Researcher: The target is a fibronectin type-III domain-containing protein from Percomorphaceae, possibly a single domain of it: MEKDSLAASQKQPPKNKPHNLTVVAMEGCHSFIILDWARPLKDDMVSYMVHSASYDDVLNNRWSSGHAIGTHLPLENLKPNSYYFKVQAKNVFGLGPISETLTYVTES

The starting binder is a nanobody: EVKLVESGGGLVQPGGSLRLSCAASGRTSNVLVLGWYRQTPGKQRDLVAGINLAGIMIYGDSVKGRFTISRDNTKNTVYLQMNSLKPEDTAVYYCAAIEDDLEEVLEIFYWGQGTQVTVSS

This is the structural model for those sequences.
Amino acid sequence: MEKDSLAASQKQPPKNKPHNLTVVAMEGCHSFIILDWARPLKDDMVSYMVHSASYDDVLNNRWSSGHAIGTHLPLENLKPNSYYFKVQAKNVFGLGPISETLTYVTES
Amino acid sequence: EVKLVESGGGLVQPGGSLRLSCAASGRTSNVLVLGWYRQTPGKQRDLVAGINLAGIMIYGDSVKGRFTISRDNTKNTVYLQMNSLKPEDTAVYYCAAIEDDLEEVLEIFYWGQGTQVTVSS
């Protein structure tokens, strides 16, 4: 496993994608989740862009983006649907590679 | 890239039925959704039906209850069963594959050439 602190020391965008993207959902509540992932290596100077789409958004090629400082993002007002998520790290020099796409189907 | 071939269009009387087929080939491993759209002259393509990898189906409001999408993963083929057809269903029907672009945020849409469905007495 290579250390991504190399990106920060060389003044370039993050070189590694986030991984272990998961959903933490509360029992009996489908309108609120916490999206959670693993920090790419030991780079404490990164934040994240979190990209999300519902099934309808995917059908219309519409993705929403949000910013996260930590490795989790609460998401509210979810409807019964399929949702798609992907995340990329960001530093002062730019955006790193995009994670795999997580598919989450709400329970109903 | 994904290649799509539609079949099954034709002329049918109101109240009749047709079954459309779409065979997908090429690199299909990143396809999130297979679906059907339709277009009348001078208008944009409208969603008719879609089915994702989890098997969840979505339908346009005007076809819900009359049309059924299904998928045969062994043949990489998606079907649209169209029942109780109305003159308003007359359109060119396009098969679509929505591929997750692993390097970009936006997806890649692939389209078939379309098959004409005409509902007329």

Which part of the target matters here?

Modeller: The site includes target Tyr55, Val58 and Leu59 in a helix; His51, Ser82, Tyr84, Lys86, Gln88 and Val105 in strands; and Asn61, Trp63 and Pro97 through Thr101 in loops. Numbering runs sequentially along each chain, with no antibody scheme. All the structures and binding outcomes are computed predictions, not measurements.

Researcher: Does binding survive Leu32→Arg/Val105→Ile/Glu107→Thr in the binder intact?

Modeller: Leu32 is in CDR1 and the others in CDR3. The start has no reliable pose, so their contacts are unknown. Predicted binding weakens. The variant has no reliable pose either, and no single swap can be blamed.

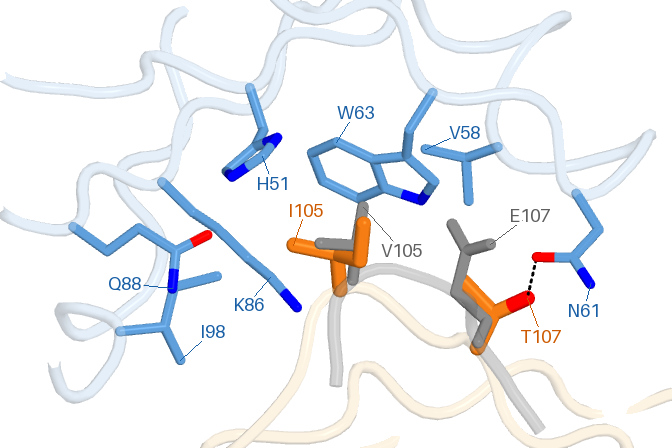
Val105→Ile/Glu107→Thr near target His51, Asn61 and Trp63, with old side chains gray, new ones orange and target residues blue. Only one of the repeated predictions is pictured each time, with dashes for its possible hydrogen bonds; some don't hold up in repeat predictions, and the text doesn't count them.

Researcher: What happens to binding with Gly50→Ile/Ile51→Phe/Asp101→Gln?

Modeller: The first two sit in CDR2 and the third in CDR3, again without known partners. Binding is predicted to decrease from the start. The placement remains uncertain, so contacts cannot explain why.

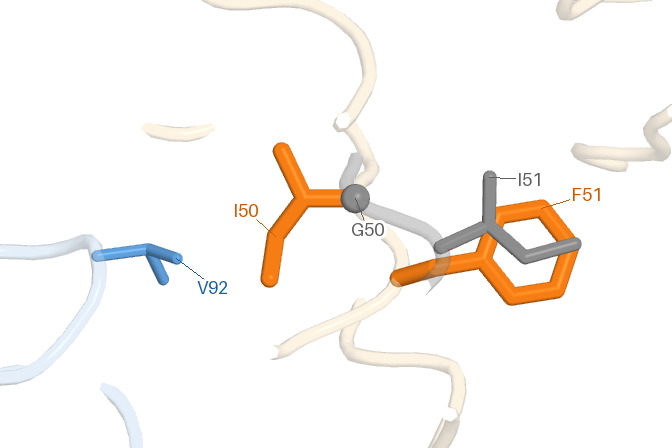
Gly50→Ile/Ile51→Phe near target Val92, with the old binder laid onto the new pose.

Researcher: If only improved binding counts, does Asp100→Phe qualify?

Modeller: This replaces a small CDR3 acid with an aromatic ring. It doesn't qualify; modelled binding goes down, with no settled pose. Removing the charge is apparently not enough to help.

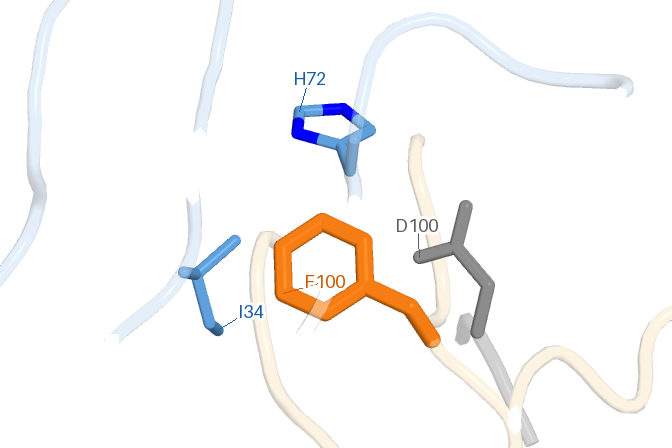
Asp100→Phe near target Ile34 and His72, with the old binder laid onto the new pose.

Researcher: Does binding hold up under Gly50→Asn alone?

Modeller: That adds a polar side chain where CDR2 has none. No, it weakens in the prediction. There may be little room here, though without a trustworthy pose that is a guess.

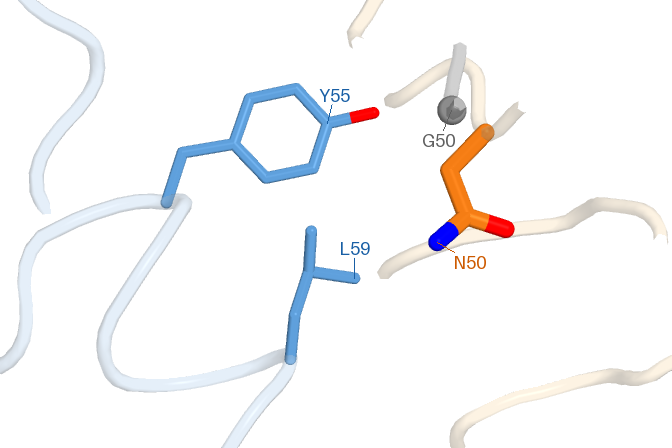
Gly50→Asn beside target Tyr55 and Leu59.

Researcher: Suppose the binder gets Val105→Gln. What happens?

Modeller: A hydrophobic CDR3 residue with no established contacts becomes polar. Predicted binding stays about where it is. The pose is still unresolved, and the start remains the running best.

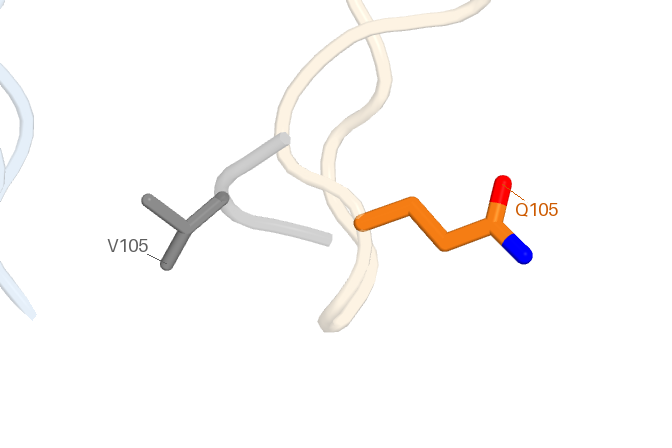
Val105→Gln, with the old binder laid onto the new pose and no target residue close enough to draw.

Researcher: Does Gly50→Tyr/Ile56→Leu/Glu107→Thr count as an improvement?

Modeller: This round changes two CDR2 residues and one in CDR3, none with assignable contacts. It doesn't; computed binding goes down. With no dependable pose, I cannot separate their effects.

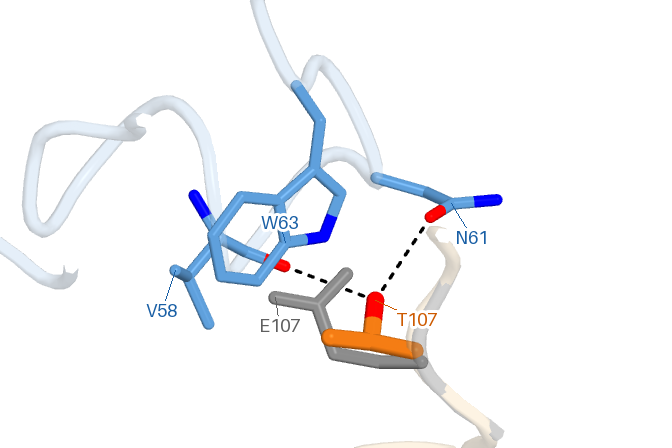
Glu107→Thr beside target Val58, Asn61 and Trp63.

Researcher: Does binding survive Asp100→Ser?

Modeller: The same CDR3 acid, its partners unknown, now becomes small and neutral. Yes, and predicted binding improves. The binder takes a credible pose, with Ser100 hydrogen bonding to target Lys86 and Thr101. Since phenylalanine also removes the charge yet fares worse, the benefit probably comes from a compact side chain that can both donate and accept hydrogen bonds. This becomes the running best.

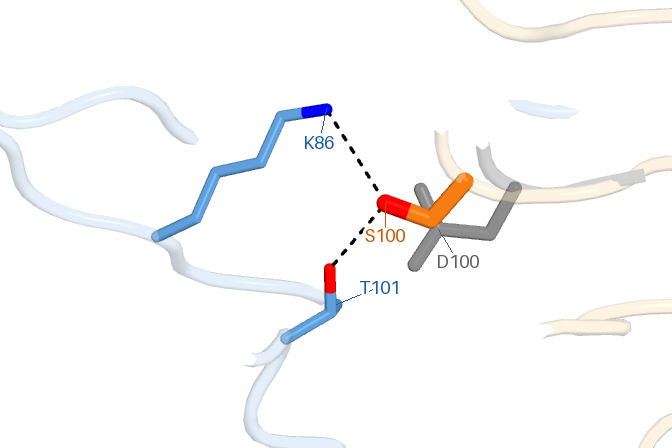
Asp100→Ser beside target Lys86 and Thr101.

Researcher: With Ser100 kept, what does Gly50→Tyr do?

Modeller: Gly50 only grazes target Tyr55. Predicted binding decreases sharply, and the defined pose is lost. Every variant with a side chain here fares worse, which suggests that the CDR2 backbone lies too near the target helix to accommodate one.

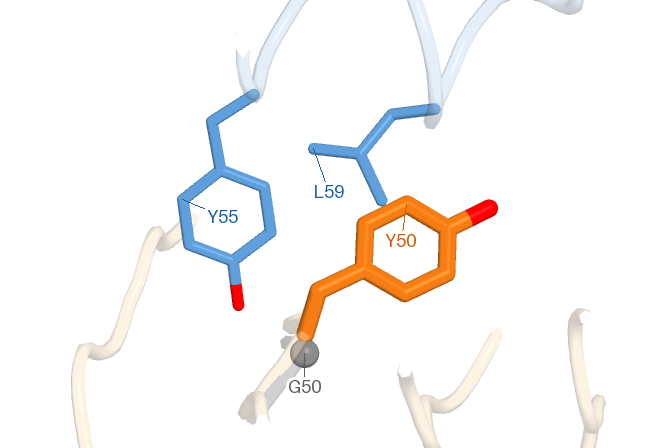
Gly50→Tyr near target Tyr55 and Leu59, with the variant laid onto the earlier design's pose.

Researcher: On a budget that covers only gains, does Phe109→Asn qualify?

Modeller: Phe109, in CDR3, rests against target Asn61. It doesn't; modelled binding goes far down, and the binder can no longer be placed reliably. The ring probably supplies a broad packing surface, or support for its own loop, that a small amide cannot.

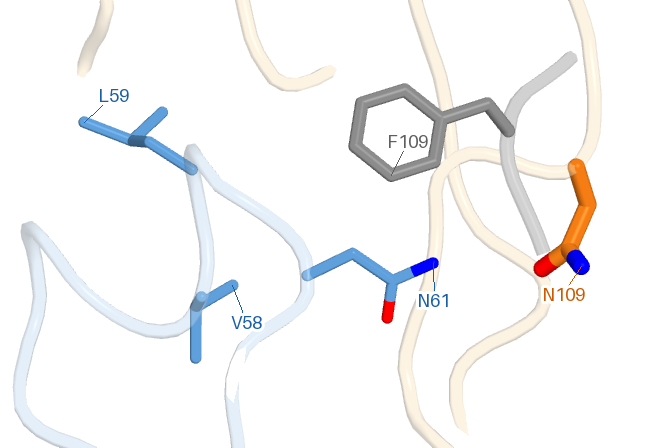
Phe109→Asn near target Val58, Leu59 and Asn61, with the variant laid onto the earlier design's pose.

Researcher: Does binding come through Leu53→Thr intact?

Modeller: Leu53, in CDR2, has no consistent contact with the target. Yes, and it is predicted to improve. Thr53 just brushes target Thr103, which hardly explains the gain. A smaller, more polar residue may simply suit the edge of the interface. Thr53 joins Ser100 in the running best.

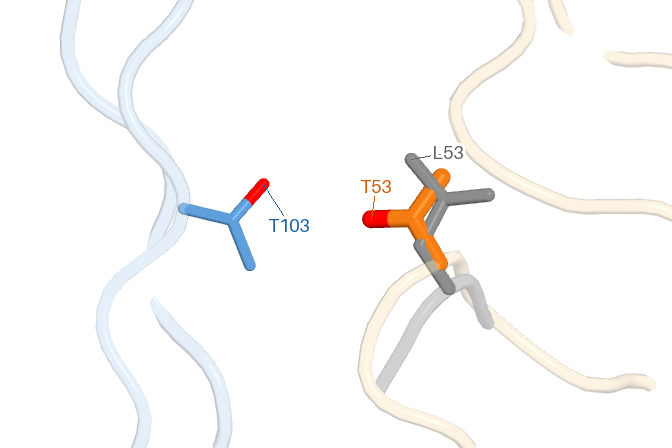
Leu53→Thr beside target Thr103.

Researcher: What happens if Ser100→Tyr is introduced?

Modeller: In the running best, Ser100 hydrogen bonds to target Thr101. Expected binding drops steeply, leaving no reliable pose. Tyrosine has a hydroxyl too, but holds it much farther from the backbone. Together with the phenylalanine result, this suggests the position has no room for a ring.

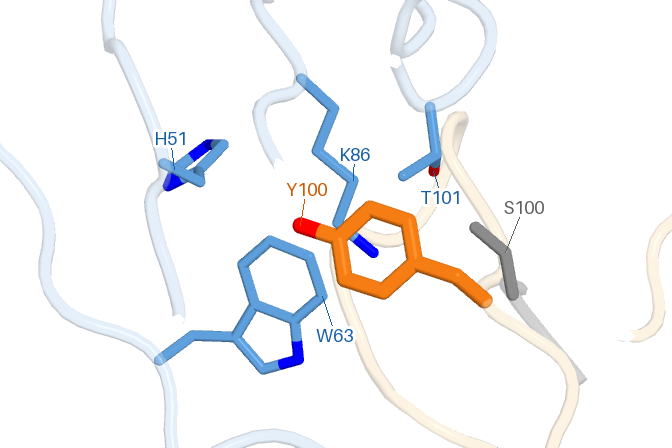
Ser100→Tyr near target His51, Trp63, Lys86 and Thr101, with the variant laid onto the earlier design's pose.

Researcher: Does Ile58→Ala earn a place as an improvement?

Modeller: Binder Ile58, in CDR2, lies against target Tyr55 and Leu59. It doesn't; predicted binding is essentially flat. Alanine keeps the contact with target Tyr55 and loses Leu59, so that extra reach seems to contribute little. The running best keeps isoleucine.

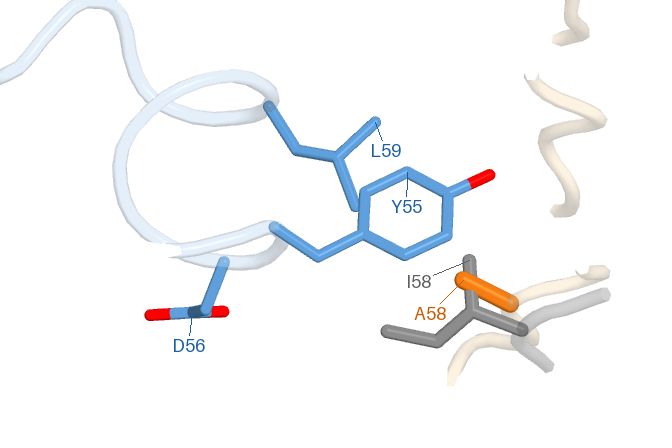
Ile58→Ala beside target Tyr55, Asp56 and Leu59.

Researcher: Does binding withstand Asp101→Glu/Glu104→Ile/Leu106→Val?

Modeller: All are in CDR3. Asp101 lightly touches target Lys86, Glu104 skims target Lys86 and Ile98, and Leu106 packs against target Asn61. No, computed binding weakens greatly, and the pose becomes uncertain. Losing an acid near the lysine or shortening the leucine could each matter, but neither is isolated.

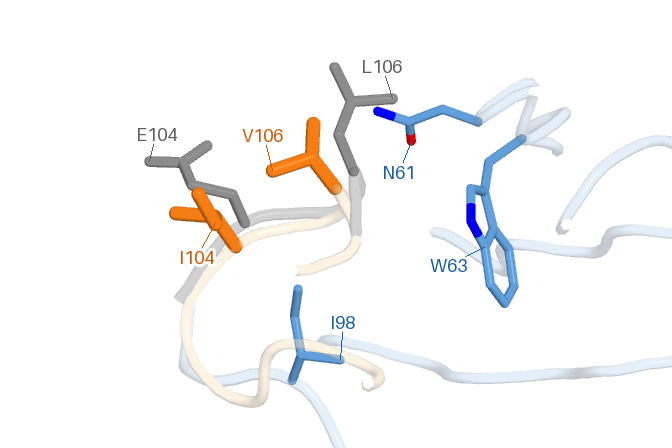
Glu104→Ile/Leu106→Val near target Asn61, Trp63 and Ile98.

Researcher: And what does Ile58→Leu do to binding?

Modeller: This rearranges the branching of the side chain that meets target Tyr55 and Leu59. Binding decreases in the prediction. Leucine touches both residues too, so the contacts don't explain it. Given that alanine is tolerated, an awkward shape may cost more here than lost bulk.

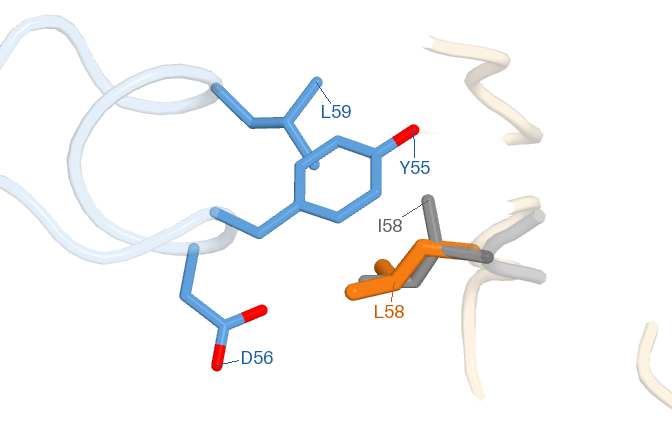
Ile58→Leu beside target Tyr55, Asp56 and Leu59.

Researcher: If a swap has to raise binding, does Glu107→Gln qualify?

Modeller: Glu107 sits against target Val58, Asn61 and Trp63, with a hydrogen bond to Trp63 and another from its backbone to Asn61. It doesn't; modelled binding is about level. Glutamine retains all of these and adds a hydrogen bond to the backbone of target Val58. At this side-chain length, the charge seems to offer no net advantage. Glutamate stays in the running best.

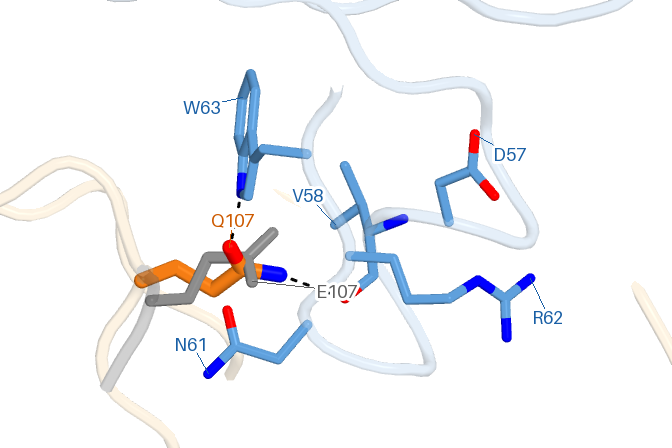
Glu107→Gln beside target Val58, Asn61 and Trp63.

Researcher: Does binding survive Asn52→Asp/Glu104→Val/Glu107→Lys?

Modeller: Asn52, in CDR2, packs against target Tyr55, hydrogen bonds to it through the backbone, and also bonds to target Ser82 and Tyr84. Glu104 grazes target Lys86 and Ile98, while Glu107 engages target Val58, Asn61 and Trp63. No, predicted binding weakens severely, with no dependable pose. Aspartate lacks asparagine's side-chain hydrogen bond donor, and the other swaps make CDR3 less negative near target Lys86. Either could hurt, but this round cannot tell them apart.

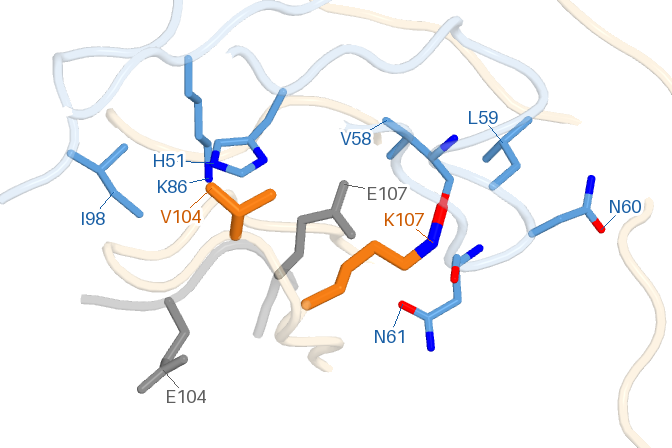
Glu104→Val/Glu107→Lys near target Val58, Asn61, Lys86 and Ile98.

Researcher: What happens with Met57→Pro/Ile58→Ala/Glu107→Asp?

Modeller: Met57, in CDR2, makes only glancing contact with target Tyr55. Ile58 meets target Tyr55 and Leu59, and Glu107 meets target Val58, Asn61 and Trp63. Predicted binding increases greatly, and all three swaps enter the running best.

Pro57 still only brushes target Tyr55, while Ala58 packs against it. Asp107 keeps the hydrogen bonds to target Asn61 and Trp63, still rests on Trp63, and gains a salt bridge to target Lys86. It gives up target Val58, which binder Ile98 now contacts. The shorter acid may position its charge better, and proline may stiffen CDR2. Alanine alone is about neutral, but neither of the other swaps appears alone, so the credit belongs to the combination.

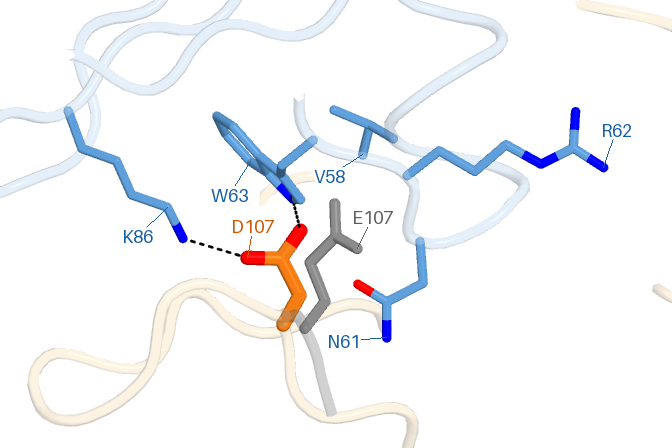
Glu107→Asp beside target Val58, Asn61, Trp63 and Lys86.

Researcher: Which design ranks highest overall?

Modeller: The one carrying Leu53→Thr/Met57→Pro/Ile58→Ala/Asp100→Ser/Glu107→Asp. It is predicted to bind far better than the start, and its interface is modelled with confidence.

Its sequence is: EVKLVESGGGLVQPGGSLRLSCAASGRTSNVLVLGWYRQTPGKQRDLVAGINTAGIPAYGDSVKGRFTISRDNTKNTVYLQMNSLKPEDTAVYYCAAIESDLEEVLDIFYWGQGTQVTVSS

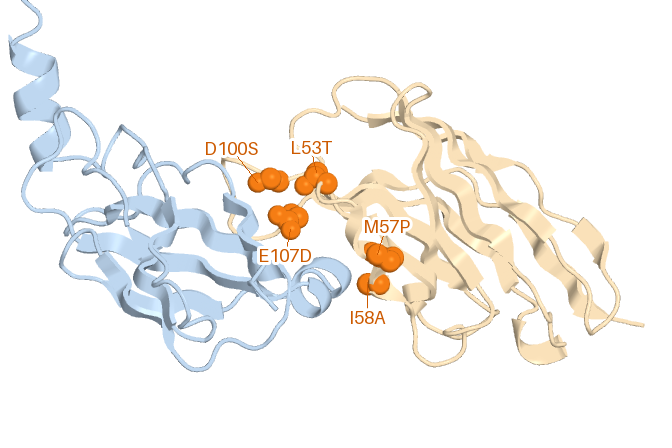
The whole final complex, with the target pale blue, the binder pale orange and side chains that differ from the start as orange spheres.

Researcher: So what does this target want from a binder?

Modeller: The predictions favor close packing around the target helix. Target Tyr55 is surrounded by binder Val33, Asn52, Ile56 and Ala58, with backbone hydrogen bonds from binder Gly50, Asn52 and Ile56. That region appears best served by glycine at binder position 50 and an amide at 52 that reaches target Ser82 and Tyr84, while alanine suffices at 58. Binder Leu47 and Ile98 give target Leu59 hydrophobic cover, and binder Tyr37 bonds to its backbone.

In CDR3, they favor a small hydroxyl side chain at 100 facing target Thr101, and phenylalanine at 109 against target Asn61. They also favor a short acid at 107 reaching target Trp63 and Lys86, at least alongside binder Pro57 and Ala58. At the edge, threonine is preferred to leucine at binder position 53.

They disfavor added side chains at binder position 50, aromatic rings at 100, leucine at 58 and a small amide at 109. Combinations that make binder Glu104 hydrophobic near target Lys86 also fare badly, though that swap's own share is unknown.